The target is an addiction module antitoxin from Tolypothrichaceae, possibly a single domain of it. Its binding site spans a strand, a short loop and a largely hydrophobic helical surface.

Target sequence: MTESGPLALRITKSARKDLIDLLFKFFKQVMTKILLLPENPRPQDYKQLKGYSGVYRVNSGEYRILYTILEDAIEVFRVGKRNDDEVYENL

Starting 66-residue minibinder: DNYMTYAEAIEFIIPQSRARLMELIAKGKYTDQDIKDMGDVAEFVASVDPEVGAEFERKIDKALAQ

In silico complex, binder last:
């Protein structure tokens, strides 16, 4: 199958709220990573969540970016601190 | 659509960045780190919207000339 360009990006309402709450220096870092995902859905630091097919995460400092890889899109659905169990509660 | 798209994410960055730049400029006296932070904001915005990046650079130049 040939793909002629990067995947579409979808940022859920929940992830948008997470992003608004970030201090700017983390907002900049996290957004930079998110915007690169359509071209490179599995960057060097990615990991698949145990027990979840197609659910991935990448790190940006103390923050994790949770996303899925769909047929035609990358969907970012959560951004939260790496040590915060609440990041995983809506899976 | 219940999602923010790539284009909407780009437009989402600009007001967050402008608020940060105005916060820095409002200090009135600037450390070397403040000046670096101003430049970092302008570079970030320029990567997604060169015209707004240039606007930010002009605002920084004006603030530093005072």
């Amino acid at each position: 199958m040939t793909e002629s360009g990067p995947l579409a990006l979808r940022i859920t309402k929940s992830a948008r709220k997470d992003l608004i709450d970030l201090l700017f220096k983390f907002f900049k870092q996290v957004m930079t990573k998110i915007l690169l995902l359509p071209e490179n859905p599995r960057p060097q630091d990615y990991k698949q969540l145990k027990g979840y097919s197609g659910v991935y995460r990448v790190n940006s400092g103390e923050y994790r970016i949770l996303y899925t890889i769909l047929e035609d899109a990358i969907e970012v659905f959560r951004v939260g601190k790496r040590n915060d169990d609440e990041v995983y509660e809506n899976l | 659509d219940n999602y923010m798209t790539y284009a909407e994410a780009i437009e989402f960055i600009i007001p967050q960045s402008r608020a940060r730049l105005m916060e820095l400029i409002a200090k009135g006296k600037y450390t070397d780190q403040d000046i670096k932070d101003m430049g970092d904001v302008a570079e970030f915005v320029a990567s997604v919207d060169p015209e707004v990046g240039a606007e930010f650079e002009r605002k920084i130049d004006k603030a530093l000339a005072q």

The structures and binding outcomes here are all computed, and none has been measured. Each variant carries changes to the binder and is compared with the parent sequence, the best design up to that point.

## Met22Gln/Ile60Val

Met22 in the binder's first helix and Ile60 in its third have no steady contact with the target. How does Met22Gln/Ile60Val bind compared with the starting design?

It is predicted to bind more tightly and becomes the parent sequence. Neither new residue reaches the target, though binder Asn2 now meets target Lys13. Any benefit is probably indirect.

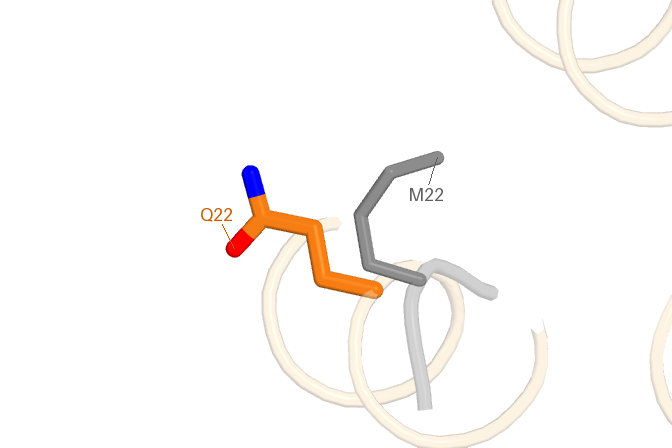
Met22Gln, with no target residue near enough to draw; close-ups show old side chains in gray, new ones in orange and target residues in blue. Here and below, any dashes link polar atoms that lie close in one sampled model; the text counts only contacts that most of the models share.

## Ala9Ile/Phe12Tyr

In the first helix, Ala9 grazes target Leu9, Ile11, Met31 and Leu35, while Phe12 nestles among target Arg16, Leu19, Ile20 and Phe27. Is Ala9Ile/Phe12Tyr better, worse or a tie?

Far worse, by prediction. Ile9 rests against target Leu9 and Ile11, Tyr12 hydrogen-bonds to the backbone of target Arg16 and Ile20, and Asn2 loses its contact. The hydroxyl may suit this greasy pocket poorly, or isoleucine may crowd the interface.

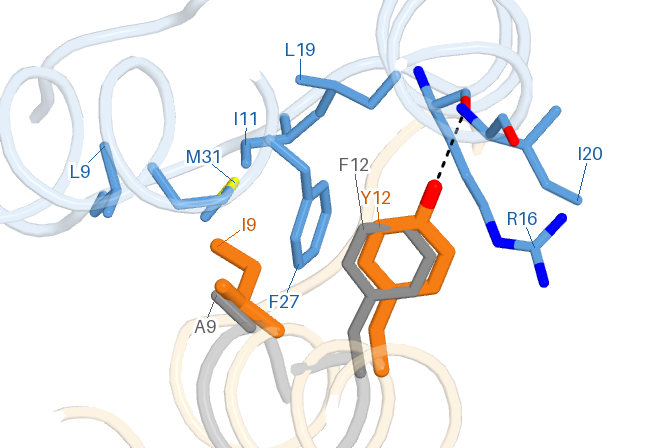
Ala9Ile/Phe12Tyr among target Leu9, Ile11, Arg16, Leu19, Ile20 and Phe27.

## Met4Gln/Ser17Ile

Met4, in the binder's opening loop, shares a backbone hydrogen bond with target Ile11 and lies against target Ile11 and Arg16. Ser17, in the first helix, touches target Phe24. Which way does Met4Gln/Ser17Ile move affinity?

Sharply downward in the prediction, which yields no reliable complex. Glutamine may be too polar beside target Ile11, or isoleucine too bulky at position 17.

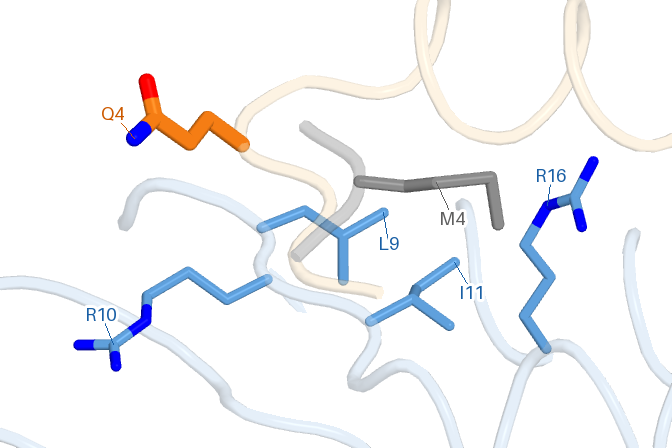
Met4Gln overlaid on the parent's pose, near target Arg10, Ile11 and Arg16.

## Asn2Tyr/Val41Phe

Asn2 in the loop touches target Lys13, and Val41 in the second helix meets target Phe24. How does Asn2Tyr/Val41Phe compare with the parent sequence?

It is expected to bind much more weakly. Tyr2 makes a backbone hydrogen bond with target Lys13, and Phe41 still meets target Phe24. These contacts leave the loss unexplained.

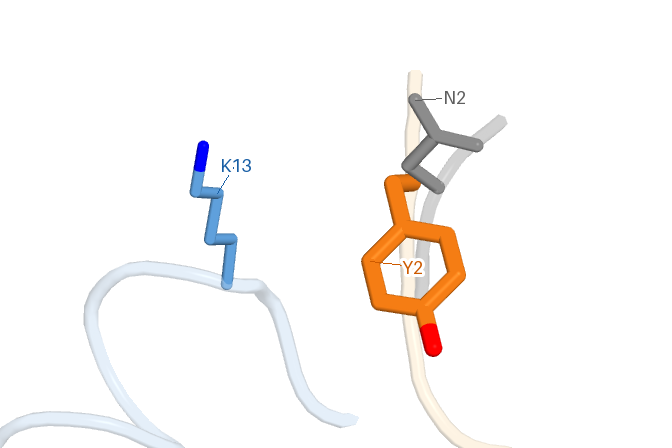
Asn2Tyr beside target Lys13.

## Met4Phe/Ile13Val

Met4 leans on target Ile11 and Arg16, while Ile13 in the first helix covers target Phe27 and Met31. Does Met4Phe/Ile13Val come out better, worse or level?

Much worse, as modelled. Phe4 keeps the backbone bond but no longer nestles against target Ile11, and Asn2 loses its contact. Val13 retains its partners. A rigid ring may fit less well than flexible methionine, and valine may underfill its space.

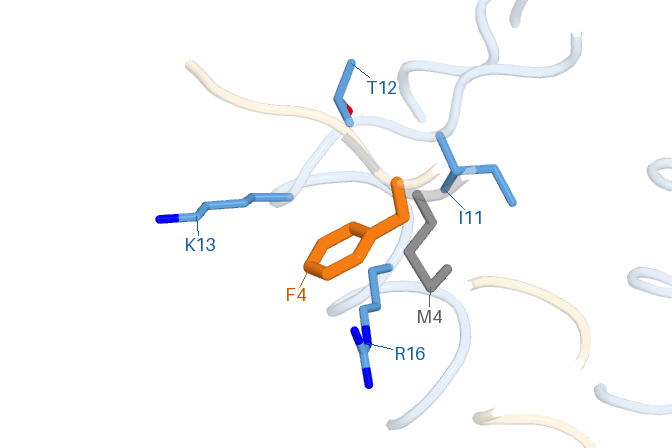
Met4Phe near target Ile11, Lys13 and Arg16.

## Asn2Ser/Phe44Tyr

Asn2 touches target Lys13, and Phe44 in the second helix lies against target Phe24 and Lys28. Where does affinity go with Asn2Ser/Phe44Tyr?

Predicted affinity falls. Ser2 only brushes target Lys13, while Tyr44 keeps the same partners. The added hydroxyl may be unwelcome on this mostly nonpolar patch, though serine could contribute.

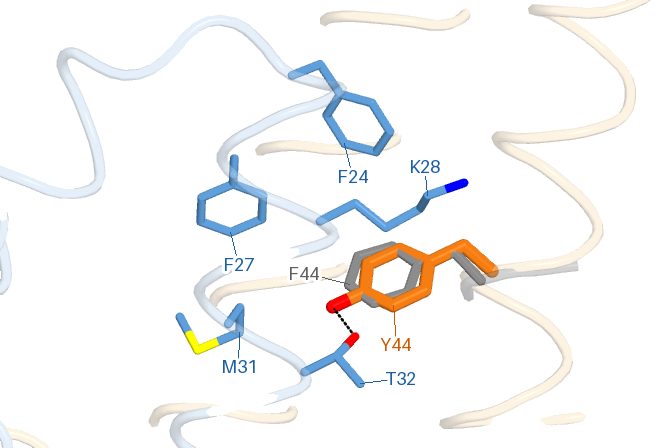
Phe44Tyr near target Phe24, Phe27 and Lys28.

## Ile13Leu/Arg20Met

Ile13 covers target Phe27 and Met31, and Arg20, further along the first helix, rests on target Phe24. How well does Ile13Leu/Arg20Met bind?

It is computed to bind more weakly than the parent sequence. Both replacements keep their partners, so the contacts offer no explanation. Isoleucine's shape or arginine's charge may matter.

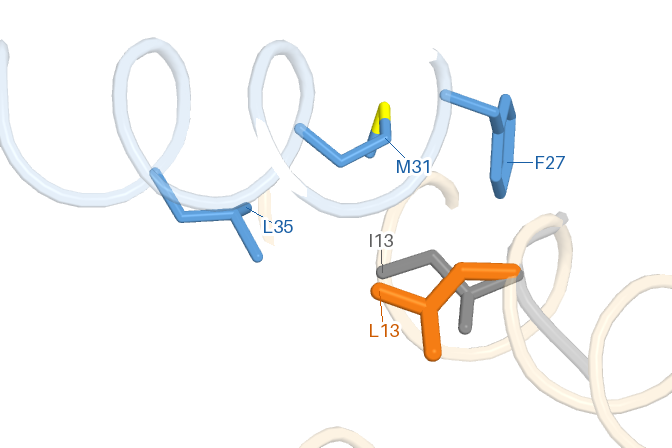
Ile13Leu near target Phe27, Met31 and Leu35.

## Asn2Tyr/Ile13Tyr

Asn2 sits by target Lys13, and Ile13 by target Phe27 and Met31. Is Asn2Tyr/Ile13Tyr a gain, a loss or a draw?

A large predicted loss, with no dependable placement of the binder. Since Tyr2 allowed a complex earlier, crowding by Tyr13 is the likelier cause.

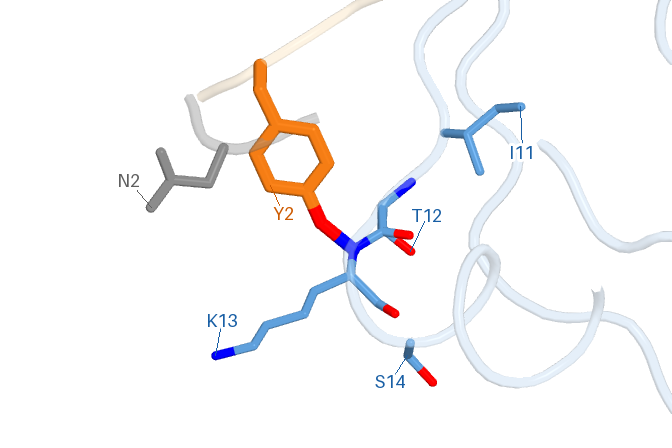
Asn2Tyr near target Ile11, Thr12 and Lys13.

## Tyr3Asp/Val41Pro

Tyr3 in the loop lies against target Arg10, and Val41 touches target Phe24. In which direction does Tyr3Asp/Val41Pro shift affinity?

Steeply down, according to a prediction that finds no convincing complex. Aspartate could complement arginine's charge but lacks tyrosine's broad face, and proline may disrupt the second helix.

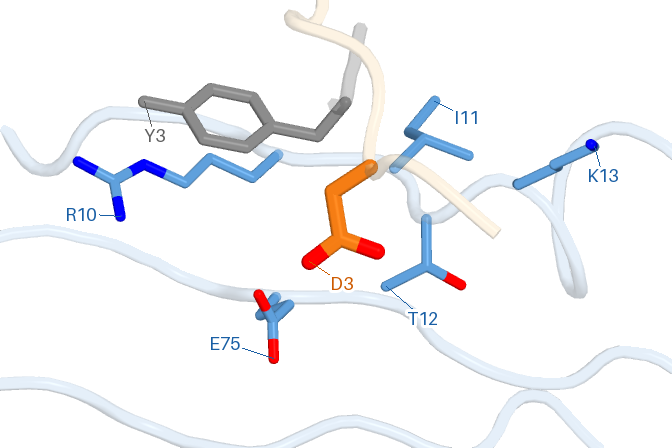
Tyr3Asp near target Arg10, Ile11 and Glu75.

## Tyr6Arg/Ile10Tyr

Early in the first helix, Tyr6 touches target Leu9 and Leu35, and Ile10 also meets target Leu35. How does Tyr6Arg/Ile10Tyr bind relative to the parent sequence?

More weakly, the prediction says. Arg6 merely skims target Leu7, Leu9, Leu35 and Pro38, Tyr10 keeps target Leu35, and Asn2 loses its contact. Together the replacements may cover these leucines less snugly.

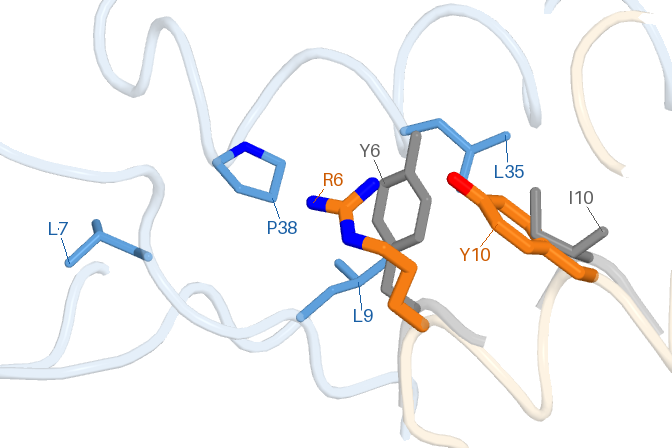
Tyr6Arg/Ile10Tyr near target Leu7, Leu9, Leu35 and Pro38.

## Tyr3Met/Gln16Tyr

Tyr3 rests on target Arg10, and Gln16 in the first helix on target Phe27. Is Tyr3Met/Gln16Tyr better, worse or even?

Far worse, as computed. Yet Met3 reaches target Arg10, Ile11, Thr12 and Glu75. Tyr16 touches target Ile20, Phe24 and Phe27 and hydrogen-bonds to the target backbone, while binder Phe44 gains target Phe27. The contacts do not explain the drop: a wider footprint need not fit better.

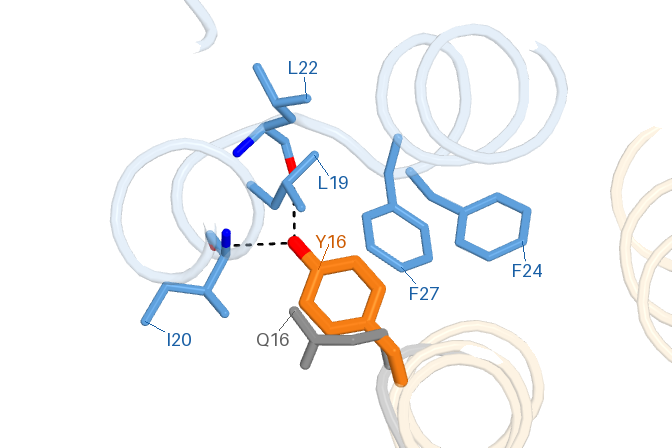
Gln16Tyr near target Ile20, Leu22, Phe24 and Phe27.

## Tyr6His/Phe44Asp

Tyr6 meets target Leu9 and Leu35, and Phe44 meets target Phe24 and Lys28. What does Tyr6His/Phe44Asp do to affinity?

Modelled affinity plunges, and the binder's position becomes uncertain. Aspartate probably cannot replace a ring against target Phe24, even with a lysine nearby, though histidine may share the blame.

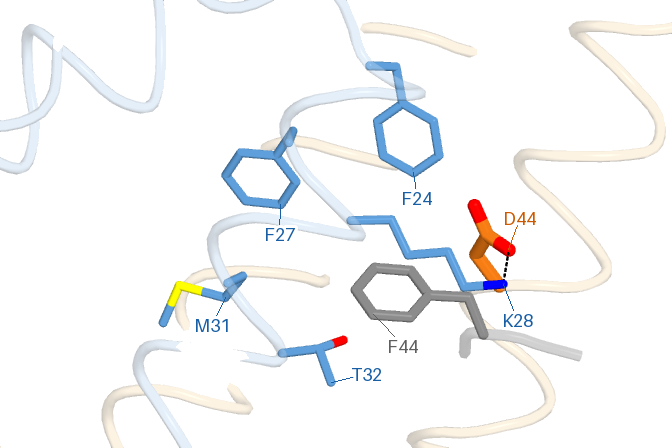
Phe44Asp near target Phe24, Phe27 and Lys28.

## Ile10Phe/Phe44His

Ile10 touches target Leu35, while Phe44 lies against target Phe24 and Lys28. How does Ile10Phe/Phe44His compare in binding?

It is predicted to bind far more weakly, with no trustworthy complex. Every variant with a more polar residue at position 44 has lost ground, which casts suspicion on histidine.

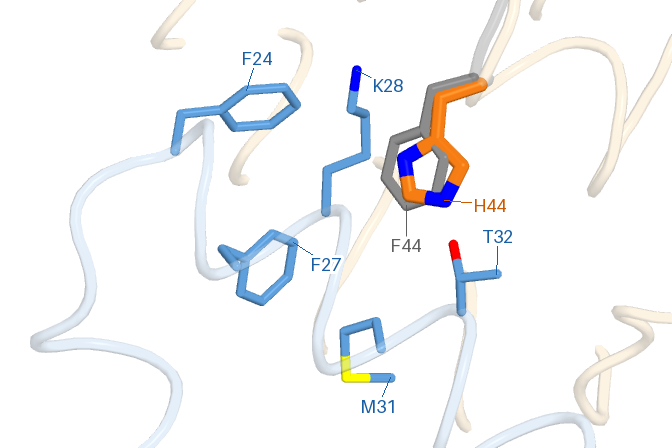
Phe44His overlaid on the parent's pose, near target Phe24, Phe27 and Lys28.

## Ile13Gln/Gln16Ser

Ile13 and Gln16 both touch target Phe27, and Ile13 also reaches target Met31. Is Ile13Gln/Gln16Ser better, worse or tied?

Much worse in the model, although the partners stay the same. A polar amide and a short serine probably shield this hydrophobic surface poorly.

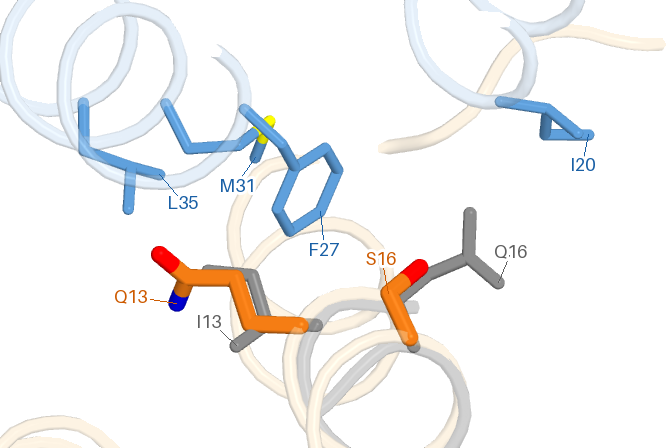
Ile13Gln/Gln16Ser near target Ile20, Phe27 and Met31.

## Phe12Asp/Gln16Val

Phe12 sits among target Arg16, Leu19, Ile20 and Phe27, with Gln16 also on target Phe27. Which way does affinity move with Phe12Asp/Gln16Val?

Far downward, by prediction. Asp12 forms a salt bridge with target Arg16 but gives up the hydrophobic contacts. Val16 touches target Phe24 and Phe27, and binder Phe44 gains target Phe27. The charge pair probably cannot repay an emptied pocket.

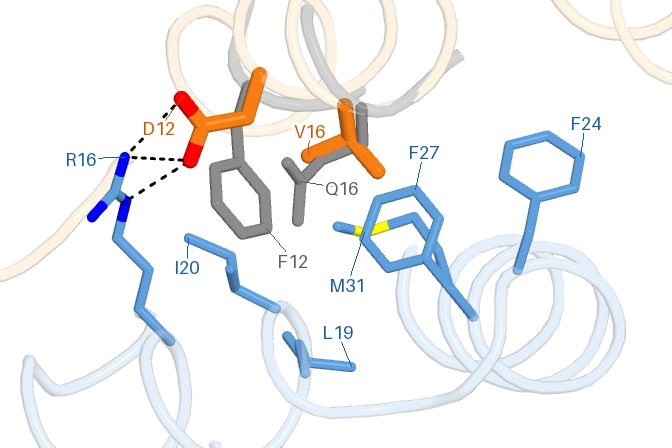
Phe12Asp/Gln16Val near target Arg16, Leu19, Ile20, Phe24 and Phe27.

## Tyr3Glu/Ile13Tyr

Tyr3 lies along target Arg10, and Ile13 against target Phe27 and Met31. How does Tyr3Glu/Ile13Tyr bind?

It is expected to bind much more weakly, and no credible complex emerges. This echoes the earlier Tyr13 variant, but an acid at position 3 has also accompanied that result, so either change could be responsible.

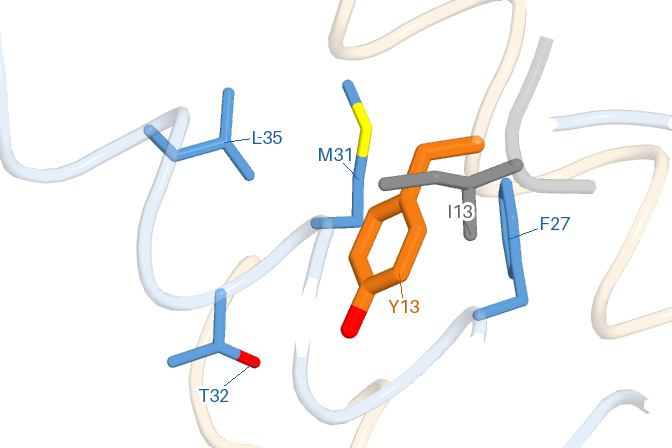
Ile13Tyr near target Phe27, Met31 and Leu35.

## Asp1Ser/Pro15Ala

Neither Asp1, at the tip of the loop, nor Pro15, within the first helix, holds steady contact with the target. Is Asp1Ser/Pro15Ala better, worse or a tie?

Better, as predicted, and it becomes the parent sequence. Ser1 brushes target Lys13, Asn2 lets go of it, and Ala15 stays clear of the target. Alanine restores a backbone hydrogen-bond donor and may steady the helix carrying Phe12 and Ile13, though its effect is not isolated.

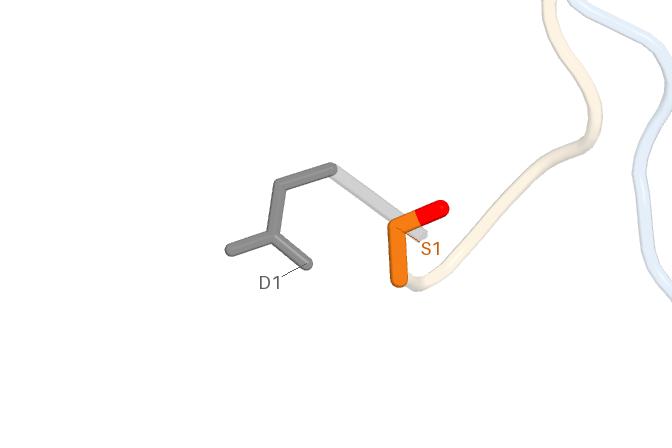
Asp1Ser with the two binders superimposed and no target residue near enough to draw.

## Tyr6Gln/Ile10Phe

Tyr6 touches target Leu9 and Leu35, and Ile10 touches target Leu35. Where does Tyr6Gln/Ile10Phe take affinity?

Predicted affinity stays about where it is, and the parent sequence remains. Gln6 keeps only target Leu9, Phe10 holds target Leu35, and binder Phe12 loses a contact that the parent makes with target Met31. This edge seems adaptable, which strengthens the earlier suspicion of His44.

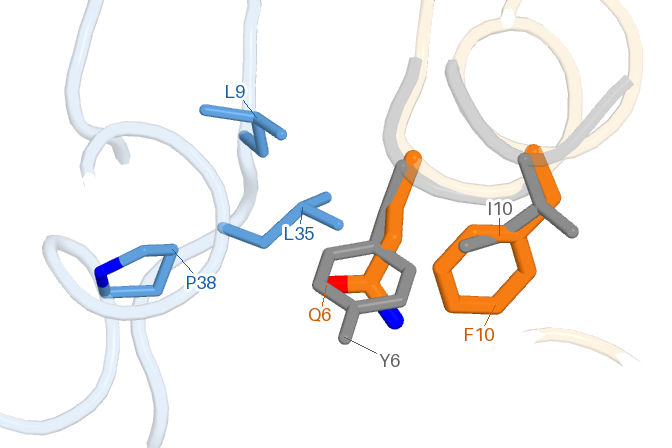
Tyr6Gln/Ile10Phe near target Leu9, Leu35 and Pro38.

## Tyr6Arg/Gln16Lys

Tyr6 rests on target Leu9 and Leu35, and Gln16 on target Phe27. How does Tyr6Arg/Gln16Lys compare with the parent sequence?

It is modelled to bind about equally well and is not carried forward. Arg6 touches target Leu9 and hydrogen-bonds to the backbone of target Leu35. Lys16 keeps target Phe27 and bonds to the backbone of target Ile20 and Leu22. These bonds may offset the contacts lost between binder Ile10 and target Leu35, and between binder Phe12 and target Met31.

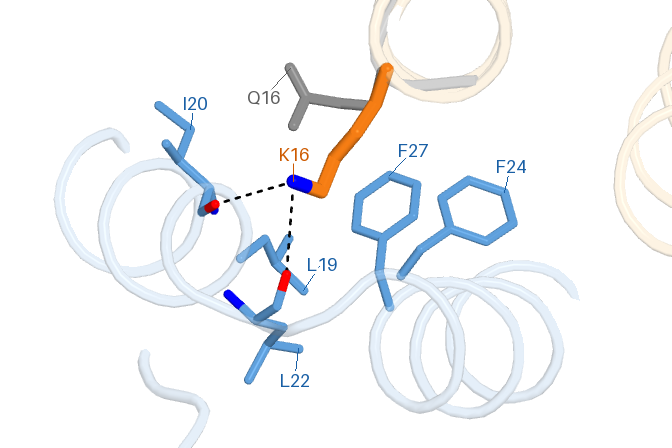
Gln16Lys near target Ile20, Leu22 and Phe27.

## What the predictions favor

The best design carries Asp1Ser/Pro15Ala/Met22Gln/Ile60Val. It is predicted to bind far better than the start, with a confidently modelled interface.

Final sequence: SNYMTYAEAIEFIIAQSRARLQELIAKGKYTDQDIKDMGDVAEFVASVDPEVGAEFERKVDKALAQ

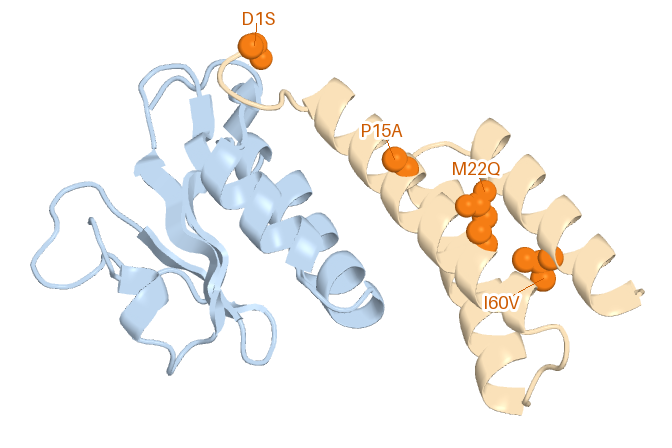
The final complex, with the target pale blue, the binder pale orange and the changed side chains as orange spheres.

The predicted gains come from positions with little or no target contact. Because changes came in pairs, preferences at single positions remain inferences.

The predictions favor a hydrophobic center on the binder: Phe12 in the pocket around target Leu19, Ile20 and Phe27, Ile13 against target Phe27 and Met31, and Phe44 across target Phe24, Phe27 and Lys28. Small Ser17 and Val41 join long Arg20 around target Phe24. In the loop, they favor aromatic Tyr3 on target Arg10 and flexible Met4 against target Ile11, with its backbone bond intact.

Binder positions 6 and 10 allow some variety, and position 16 appears to suit a long, polar-tipped glutamine or lysine. The predictions argue against proline in the interface helices, polar groups at positions 12, 13 and 44, and trading snug hydrophobic contact in the center for a new hydrogen bond or salt bridge.